# Design review: a minibinder against ribosomal protein uS15

The target is bacterial uS15, an RNA-binding protein of the small ribosomal subunit.

Target sequence: MCRKNIRRQKSVISKEQKTKIVRENQAHPTDSGSPEIQVALLTERINLLVKHFGSHKKDFHSRTGLMKQVGQRKRLLEYIKKKDVGRYEKLIQKLGLRK

The site is mostly helical, with a nonpolar patch formed by target I46, V50, F53, L66, M67 and V70. Beside it lie the target's basic R73 and K74 and its tail, L97 to K99. The binder has 94 residues and meets this surface mainly through helices 2 and 3.

Starting binder sequence: DPVDYDELERRLQRTERAIERAGEDDDDATADQLYGKRDALIDELKRLLRYLDRVNPARPSKASARAERAIERLMRMALRVLAKVQRKLERLAQ

Predicted starting complex, target first:
Amino acid sequence: MCRKNIRRQKSVISKEQKTKIVRENQAHPTDSGSPEIQVALLTERINLLVKHFGSHKKDFHSRTGLMKQVGQRKRLLEYIKKKDVGRYEKLIQKLGLRK
Amino acid sequence: DPVDYDELERRLQRTERAIERAGEDDDDATADQLYGKRDALIDELKRLLRYLDRVNPARPSKASARAERAIERLMRMALRVLAKVQRKLERLAQ
Repeated sequence: MCRKNIRRQKSVISKEQKTKIVRENQAHPTDSGSPEIQVALLTERINLLVKHFGSHKKDFHSRTGLMKQVGQRKRLLEYIKKKDVGRYEKLIQKLGLRK
Repeated sequence: DPVDYDELERRLQRTERAIERAGEDDDDATADQLYGKRDALIDELKRLLRYLDRVNPARPSKASARAERAIERLMRMALRVLAKVQRKLERLAQ
């Protein structure tokens, strides 16, 4: 049910709170959630998943989530590149996605 | 530094077979072996993600597209094997 609005997660404590705060802060440039912001959010989520591998059982349940987010980021990057190669190159350099 | 995808795949396959053959008896040697394989798989997955980030370039080529697909396939394989070792570790903990 409750798939909704991030602001409301009932989570009590720091880990879920941190995830929500990261998501909410990165959605701060408010209108549209530009493709660059969406790629940055996906990159942060991917890095968080990898950082937590081996720590807790939920890392293993995130197997499908990792590859899904990698694929989503790839599609958005391809979209940005098709619209403006210069912005694409700056974005991948900023996020460390190249060399 | 060129990645030897075939060697990584062979290593993952050997790891998968070792996990499947590991006894399910609750002894410390089996648990230690499985935790070690889990940690190695996690390290390999981290490495593969770094490779993937580097082959996602501004100028795609046939070679970079092939590398990207190979890395993604190996990541899916590593995740599948990781799920197997986790299930065995969960059974040993019961």

All structures and binding effects here are predictions, and experiments might show something different. Each variant is made from, and compared with, the best design so far.

## 1. L49A, E72I and Q86E

Binder L49, on helix 2, rests against target I46 and V50. On helix 3, E72 meets target M67 and Q86 meets target F60. The variant's predicted grip is far looser than before, and the starting design stays.

No reliable complex emerges. Shortening the leucine may remove useful nonpolar contact, though its effect cannot be separated from the others.

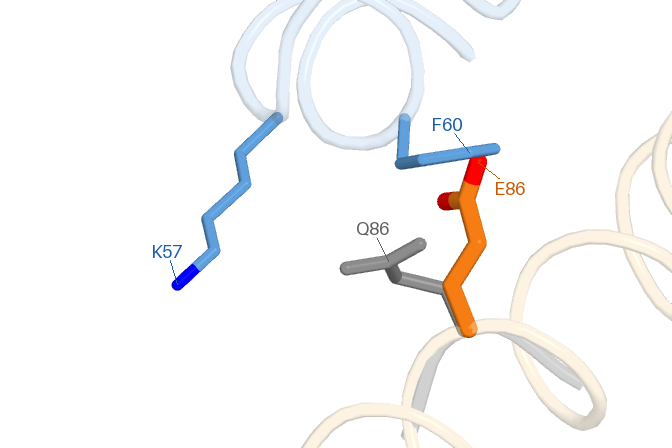
Q86E is overlaid on the earlier pose near target K57 and F60, with the old side chain gray, the new one orange and target residues blue. Dashes in these pictures mark polar contacts in a single prediction; a bond that most other predictions lack is treated as absent in the text.

## 2. D53E, R59S and R80Q

Binder D53, on helix 2, forms a salt bridge with target R73 and touches target L97. Loop residue R59 grazes target K81 and E89, while R80 on helix 3 grazes target R63. The variant shows reduced predicted binding and is dropped.

Its placement is uncertain. Glutamate keeps the charge but adds length, which might misalign the salt bridge; losing the arginines could also matter.

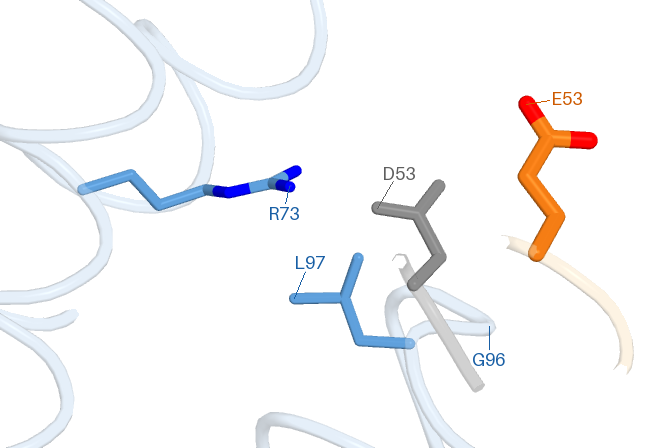
D53E is overlaid on the earlier pose beside target R73, G96 and L97.

## 3. L45M, D53W and M75I

Binder L45, on helix 2, lies against target F53 and L66, D53 pairs with target R73, and M75 on helix 3 meets target M67. The predicted verdict is an impaired binder, so the starting design remains.

The new contacts are unresolved. Tryptophan cannot form a salt bridge, which is one plausible cost.

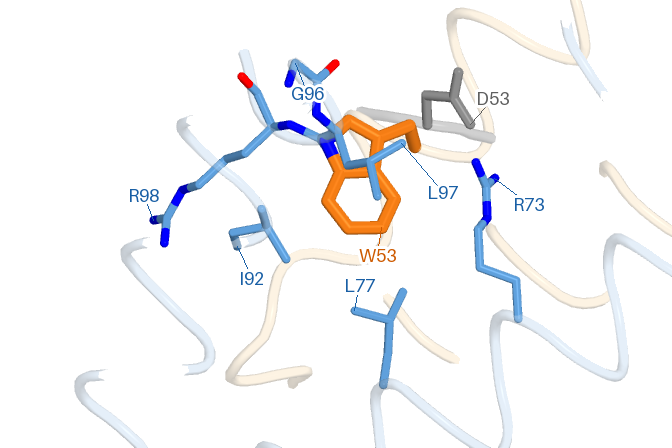
D53W is overlaid on the earlier pose among target R73, L77, I92 and L97.

## 4. I42A, R54Q and P57Q

Along binder helix 2, I42 touches target F53, R54 touches target K99, and P57 brushes target Y88. In a word, the prediction is better, and by a large margin. This becomes the best design so far, with all three replacements carried forward.

The binder shifts. Q57 contacts target I92 and L97 and hydrogen-bonds to the backbone of target L97 and R98, while binder N56 gains contact with target K74. A42 and Q54 keep their predecessors' partners. Glutamine offers hydrogen-bond donors that proline lacks, and removing arginine may ease repulsion from the basic tail, but no single replacement can claim the gain.

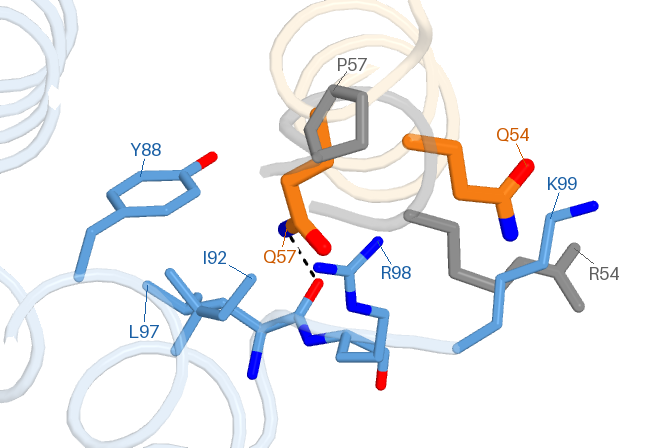
P57Q and R54Q are shown with target Y88, I92, L97, R98 and K99.

## 5. Y35N, D53F and L79W

Binder Y35, on helix 2, has no lasting target contact, and D53 pairs with target R73. L79, on helix 3, sits against target F53, L66 and M67. Together the replacements weaken predicted binding and are set aside.

The new phenylalanine reaches target I92, L97 and R98, W79 meets target L49, F53 and L66, and N35 grazes target N5. The binder moves: its A42 and L45 leave target F53, and Q54 leaves target K99. The added contacts apparently fail to repay these losses and the missing salt bridge.

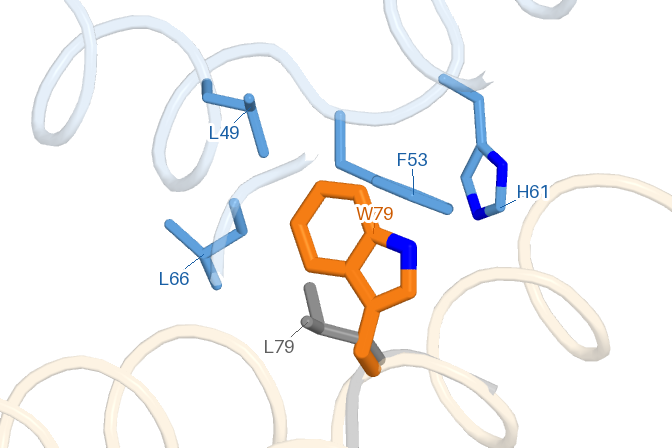
L79W is shown with target L49, F53, H61 and L66, with the old binder overlaid on the new pose.

## 6. Y35W, K46T and L79G

Binder Y35 lacks a steady partner, K46 on helix 2 lies against target V50, and L79 covers target F53, L66 and M67. The modelled grip is much looser, and the variant is discarded.

No dependable binding arrangement is found. Glycine removes the leucine side chain and favors helices poorly, so both packing and helix stability may suffer.

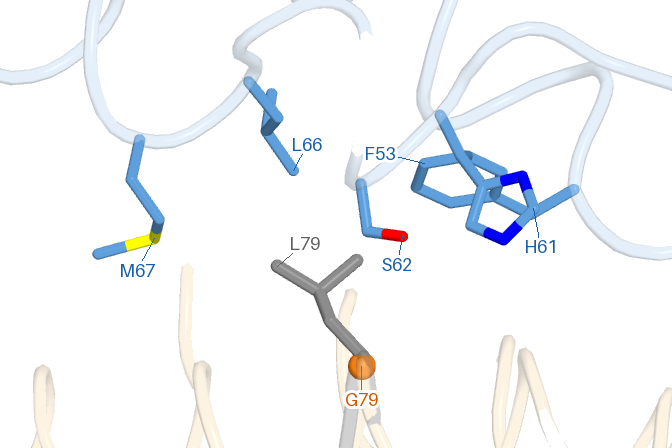
L79G is overlaid on the earlier pose near target F53, L66 and M67.

## 7. K46Y, R47T and Q54R

On binder helix 2, K46 touches target V50, R47 has no regular partner, and Q54 touches target K99. The variant shows greatly reduced binding in the prediction and is not kept.

Y46 still meets target V50, T47 stays clear of the target, and R54 only skims target K99. Restoring a positive charge near that lysine may be unfavorable, but these modest contact changes do not fully explain the loss.

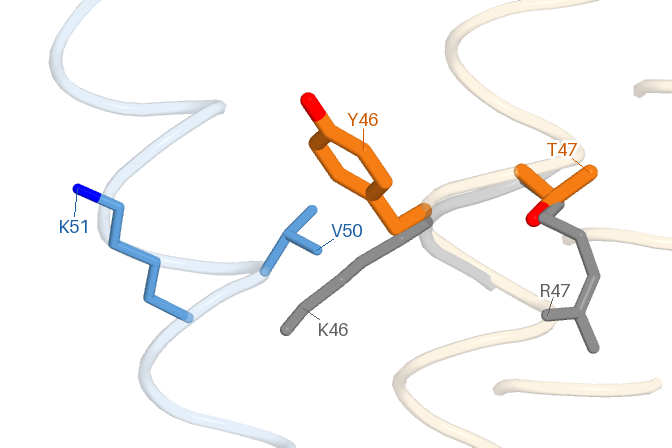
K46Y and R47T are shown with target V50 and K51.

## 8. R38Q, K46F and Q54R

Binder R38, on helix 2, rests against target G54, while K46 and Q54 meet target V50 and K99 respectively. The computed verdict is a severely impaired binder, and nothing carries forward.

The variant cannot be placed with confidence. Like variant 7, it combines an aromatic residue at position 46 with arginine at 54, so either could contribute.

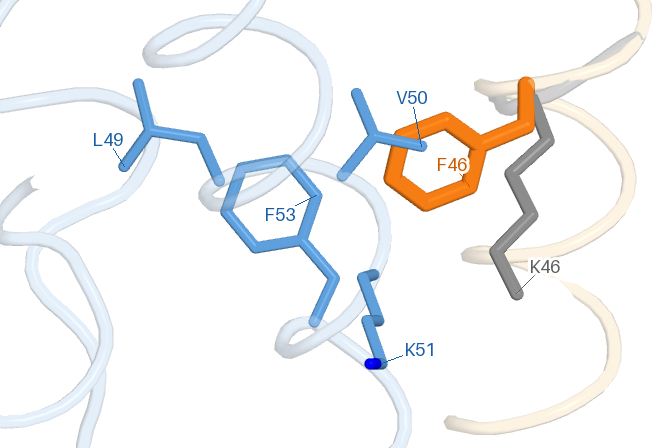
K46F is overlaid on the earlier pose beside target L49, V50, K51 and F53.

## 9. A42I, D53V and N56W

On binder helix 2, A42 touches target F53, D53 pairs with target R73, and N56 meets target K74. In short, predicted binding is far worse, and the best design so far stands.

The contacts cannot be assigned reliably. Valine forfeits the salt bridge, and tryptophan may crowd target K74. Isoleucine, the original residue at position 42, may also suit the shifted binder less well.

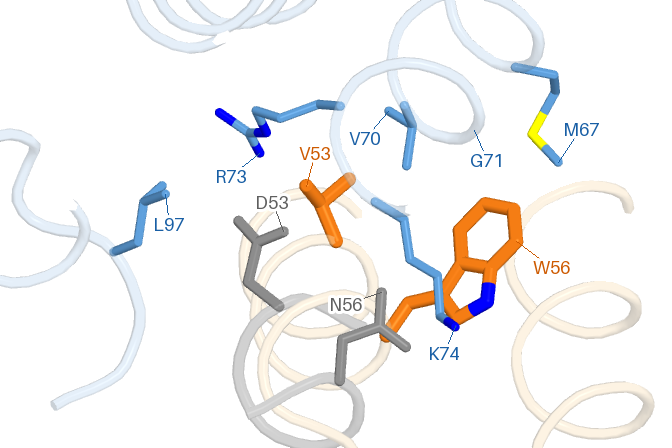
N56W and D53V are shown with target V70, R73, K74 and L97.

## 10. Y35G, R38N and L82K

Binder Y35 makes no consistent contact, R38 touches target G54, and L82 on helix 3 leans on target F53. These replacements sharply weaken modelled binding and are dropped.

There is no trustworthy pose to inspect. Lysine would put a charge against a nonpolar ring, and glycine may loosen helix 2.

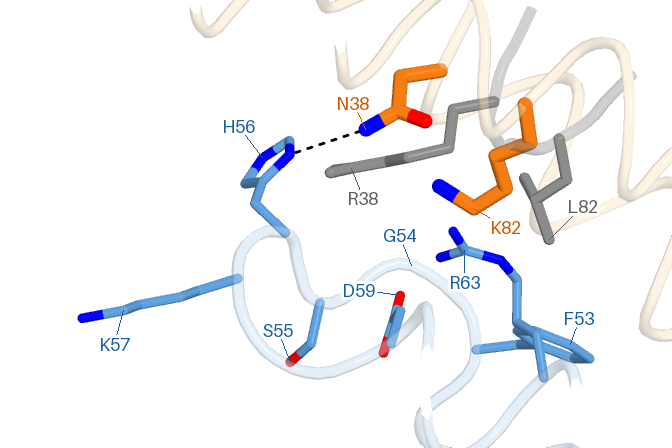
R38N and L82K are shown with target F53, G54, S55 and R63.

## 11. L45M, Q54Y and E90W

Binder L45 contacts target F53 and L66, Q54 contacts target K99, and E90 on helix 3 has no stable partner. The predicted grip is looser than before, so the variant is left behind.

The binder shifts, with M45 keeping the leucine's partners and neither aromatic residue engaging the target steadily. Losing contact with target K99 may account for part of the decline.

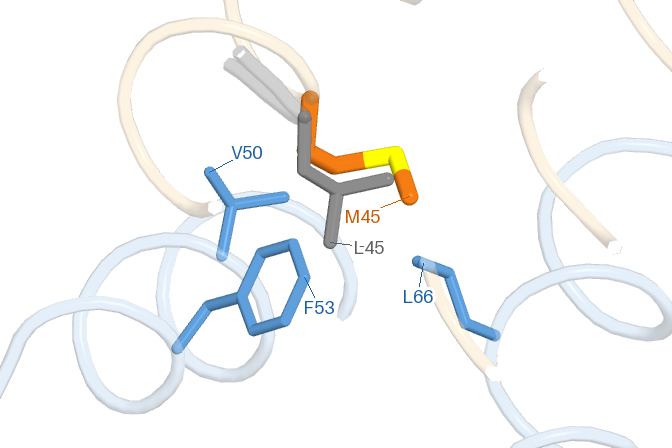
L45M is shown with target V50, F53 and L66.

## 12. R38I, D39K and K46M

On binder helix 2, R38 touches target G54, D39 just reaches the same glycine, and K46 meets target V50. The variant shows much reduced computed binding and is not retained.

Its position on the target is unresolved. D39K reverses a charge near an already basic target, a possible cost that the available contacts cannot confirm.

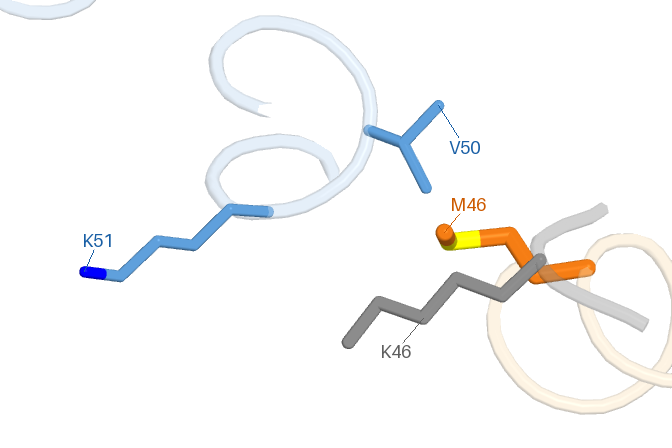
K46M is overlaid on the earlier pose next to target V50 and K51.

## 13. Y35H, L79Q and L82Y

Binder Y35 has no settled contact. L79 and L82 both touch target F53, and L79 also reaches target L66 and M67. The predicted verdict is a heavily impaired binder, and the replacements are discarded.

No convincing complex results. A polar amide at position 79 and a bulkier ring at 82 probably fit the nonpolar patch less well than the leucines do.

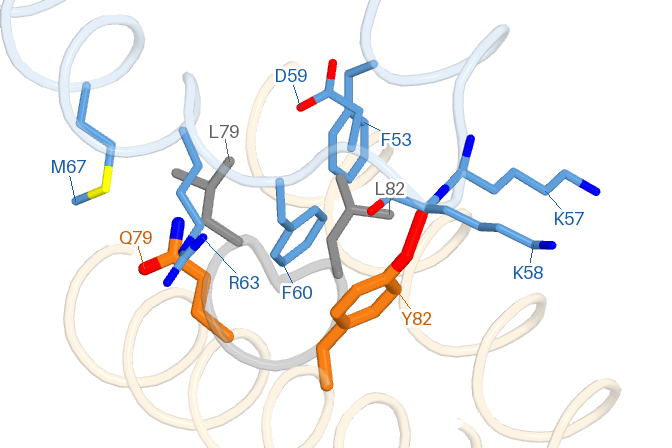
L79Q and L82Y are shown with target F53, F60, R63 and M67.

## 14. R38K, A58Q and A93S

Binder R38 lies against target G54. Neither A58 in the loop nor A93 at the end of helix 3 has a persistent contact. Summed up in a word, predicted binding is better, and all three replacements enter the best design so far.

K38 hydrogen-bonds to the backbone of target S55, S93 touches target K58, and Q58 remains unengaged. Both new contacts involve the same target loop and may help secure it, though neither is tested alone.

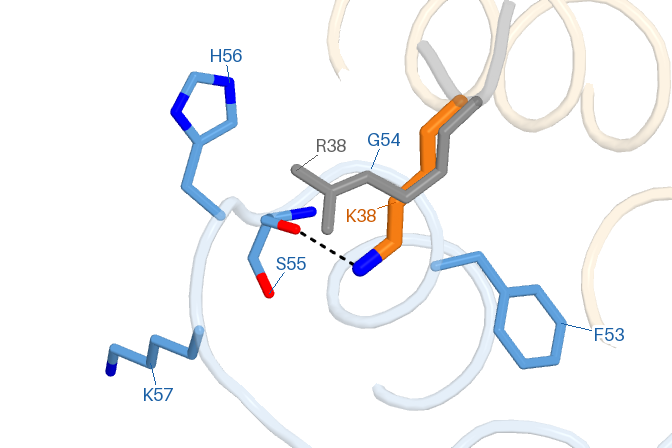
R38K is shown with target F53, G54, S55, H56 and K57.

## 15. D53F, R76F and A83D

Binder D53 pairs with target R73. On helix 3, R76 touches target M67 and A83 has no steady partner. The replacements greatly weaken predicted binding and are not adopted.

The phenylalanine at position 53 meets target I92 and L97, F76 retains target M67, and D83 brushes target F60. The binder shifts, separating its Y35, K38 and A42 from target H56, S55 and F53 respectively. As in variant 5, trading the salt bridge for nonpolar contact may pull the interface out of register.

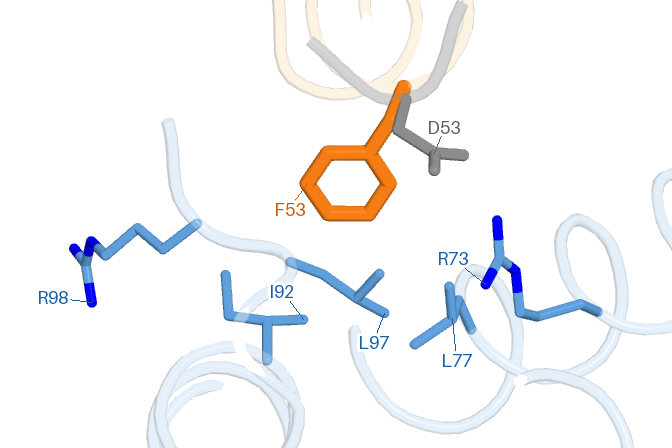
D53F is shown with target R73, L77, I92, L97 and R98.

## 16. A42L, D53Y and Q57F

Binder A42 touches target F53, and D53 pairs with target R73. Q57 hydrogen-bonds to the backbone of target L97 and lies against target R98. The expected grip is far looser, leaving the best design so far unchanged.

The binding geometry is uncertain. The aromatic residues can reproduce neither the salt bridge nor the glutamine's amide, and leucine may crowd target F53.

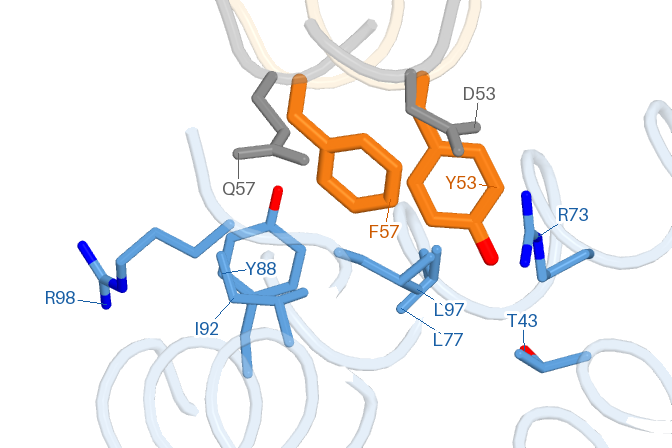
Q57F and D53Y are overlaid on the earlier pose near target R73, Y88, L97 and R98.

## 17. A22I, R50S and L52F

Binder A22 on helix 1 and R50 on helix 2 make no sustained target contact, while nearby L52 grazes target V70. The variant shows improved predicted binding, and all three replacements are kept.

F52 settles against target V70 and K74, S50 lightly touches target K99, and I22 stays off the interface. Binder L45 loses contact with target L66. The larger ring plausibly fills space that leucine leaves open, and removing arginine may suit the basic tail, but their shares are unknown.

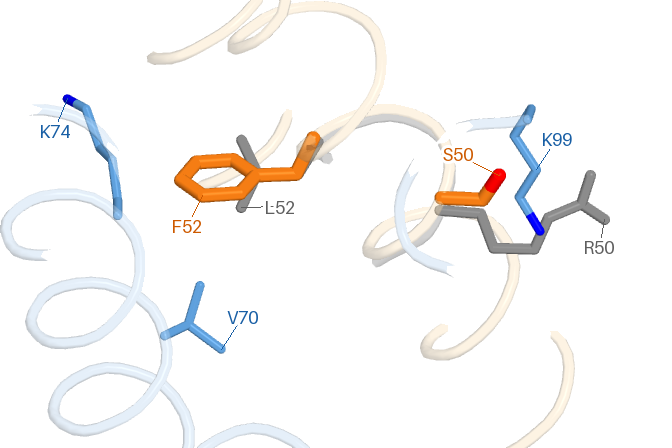
L52F and R50S are shown with target V70, K74 and K99.

## The resulting design

Variant 17 is the best overall, with a confidently modelled interface and far better predicted binding than the start. It carries A22I, R38K, I42A, R50S, L52F, R54Q, P57Q, A58Q and A93S.

Final binder sequence: DPVDYDELERRLQRTERAIERIGEDDDDATADQLYGKKDALADELKRLLSYFDQVNQQRPSKASARAERAIERLMRMALRVLAKVQRKLERLSQ

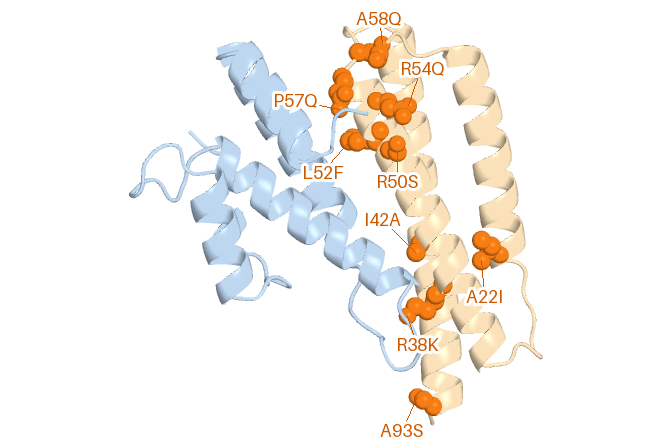
The final complex shows the target in pale blue and the binder in pale orange, with side chains that differ from the start as orange spheres.

## What this target wants from a binder

The predictions favor compact nonpolar side chains around target F53, L66 and M67, supplied by binder A42, L45, M75, L79 and L82. Binder L49 and the aromatic F52 extend this surface over target V70.

Toward the target's basic end, the favored designs use acidic or neutral polar residues. Binder D53 and E68 form salt bridges with target R73 and K74 respectively, Q54 lies beside target K99, and Q57 hydrogen-bonds to the tail's backbone. At the other end, they have lysine at binder position 46, against target V50, and at 38, although the latter's hydrogen bond is not among the final contacts.

The predictions argue against replacing binder D53, even with glutamate, or exchanging K46 or L79, since every variant that does so fares worse. They also discourage larger residues at position 42, arginine or tyrosine at 54, and lysine or tyrosine at 82. Because the replacements always come in groups, each preference is an inference. Overall, they favor filling open space while preserving the salt bridges, the hydrogen bond to the tail and the leucine packing.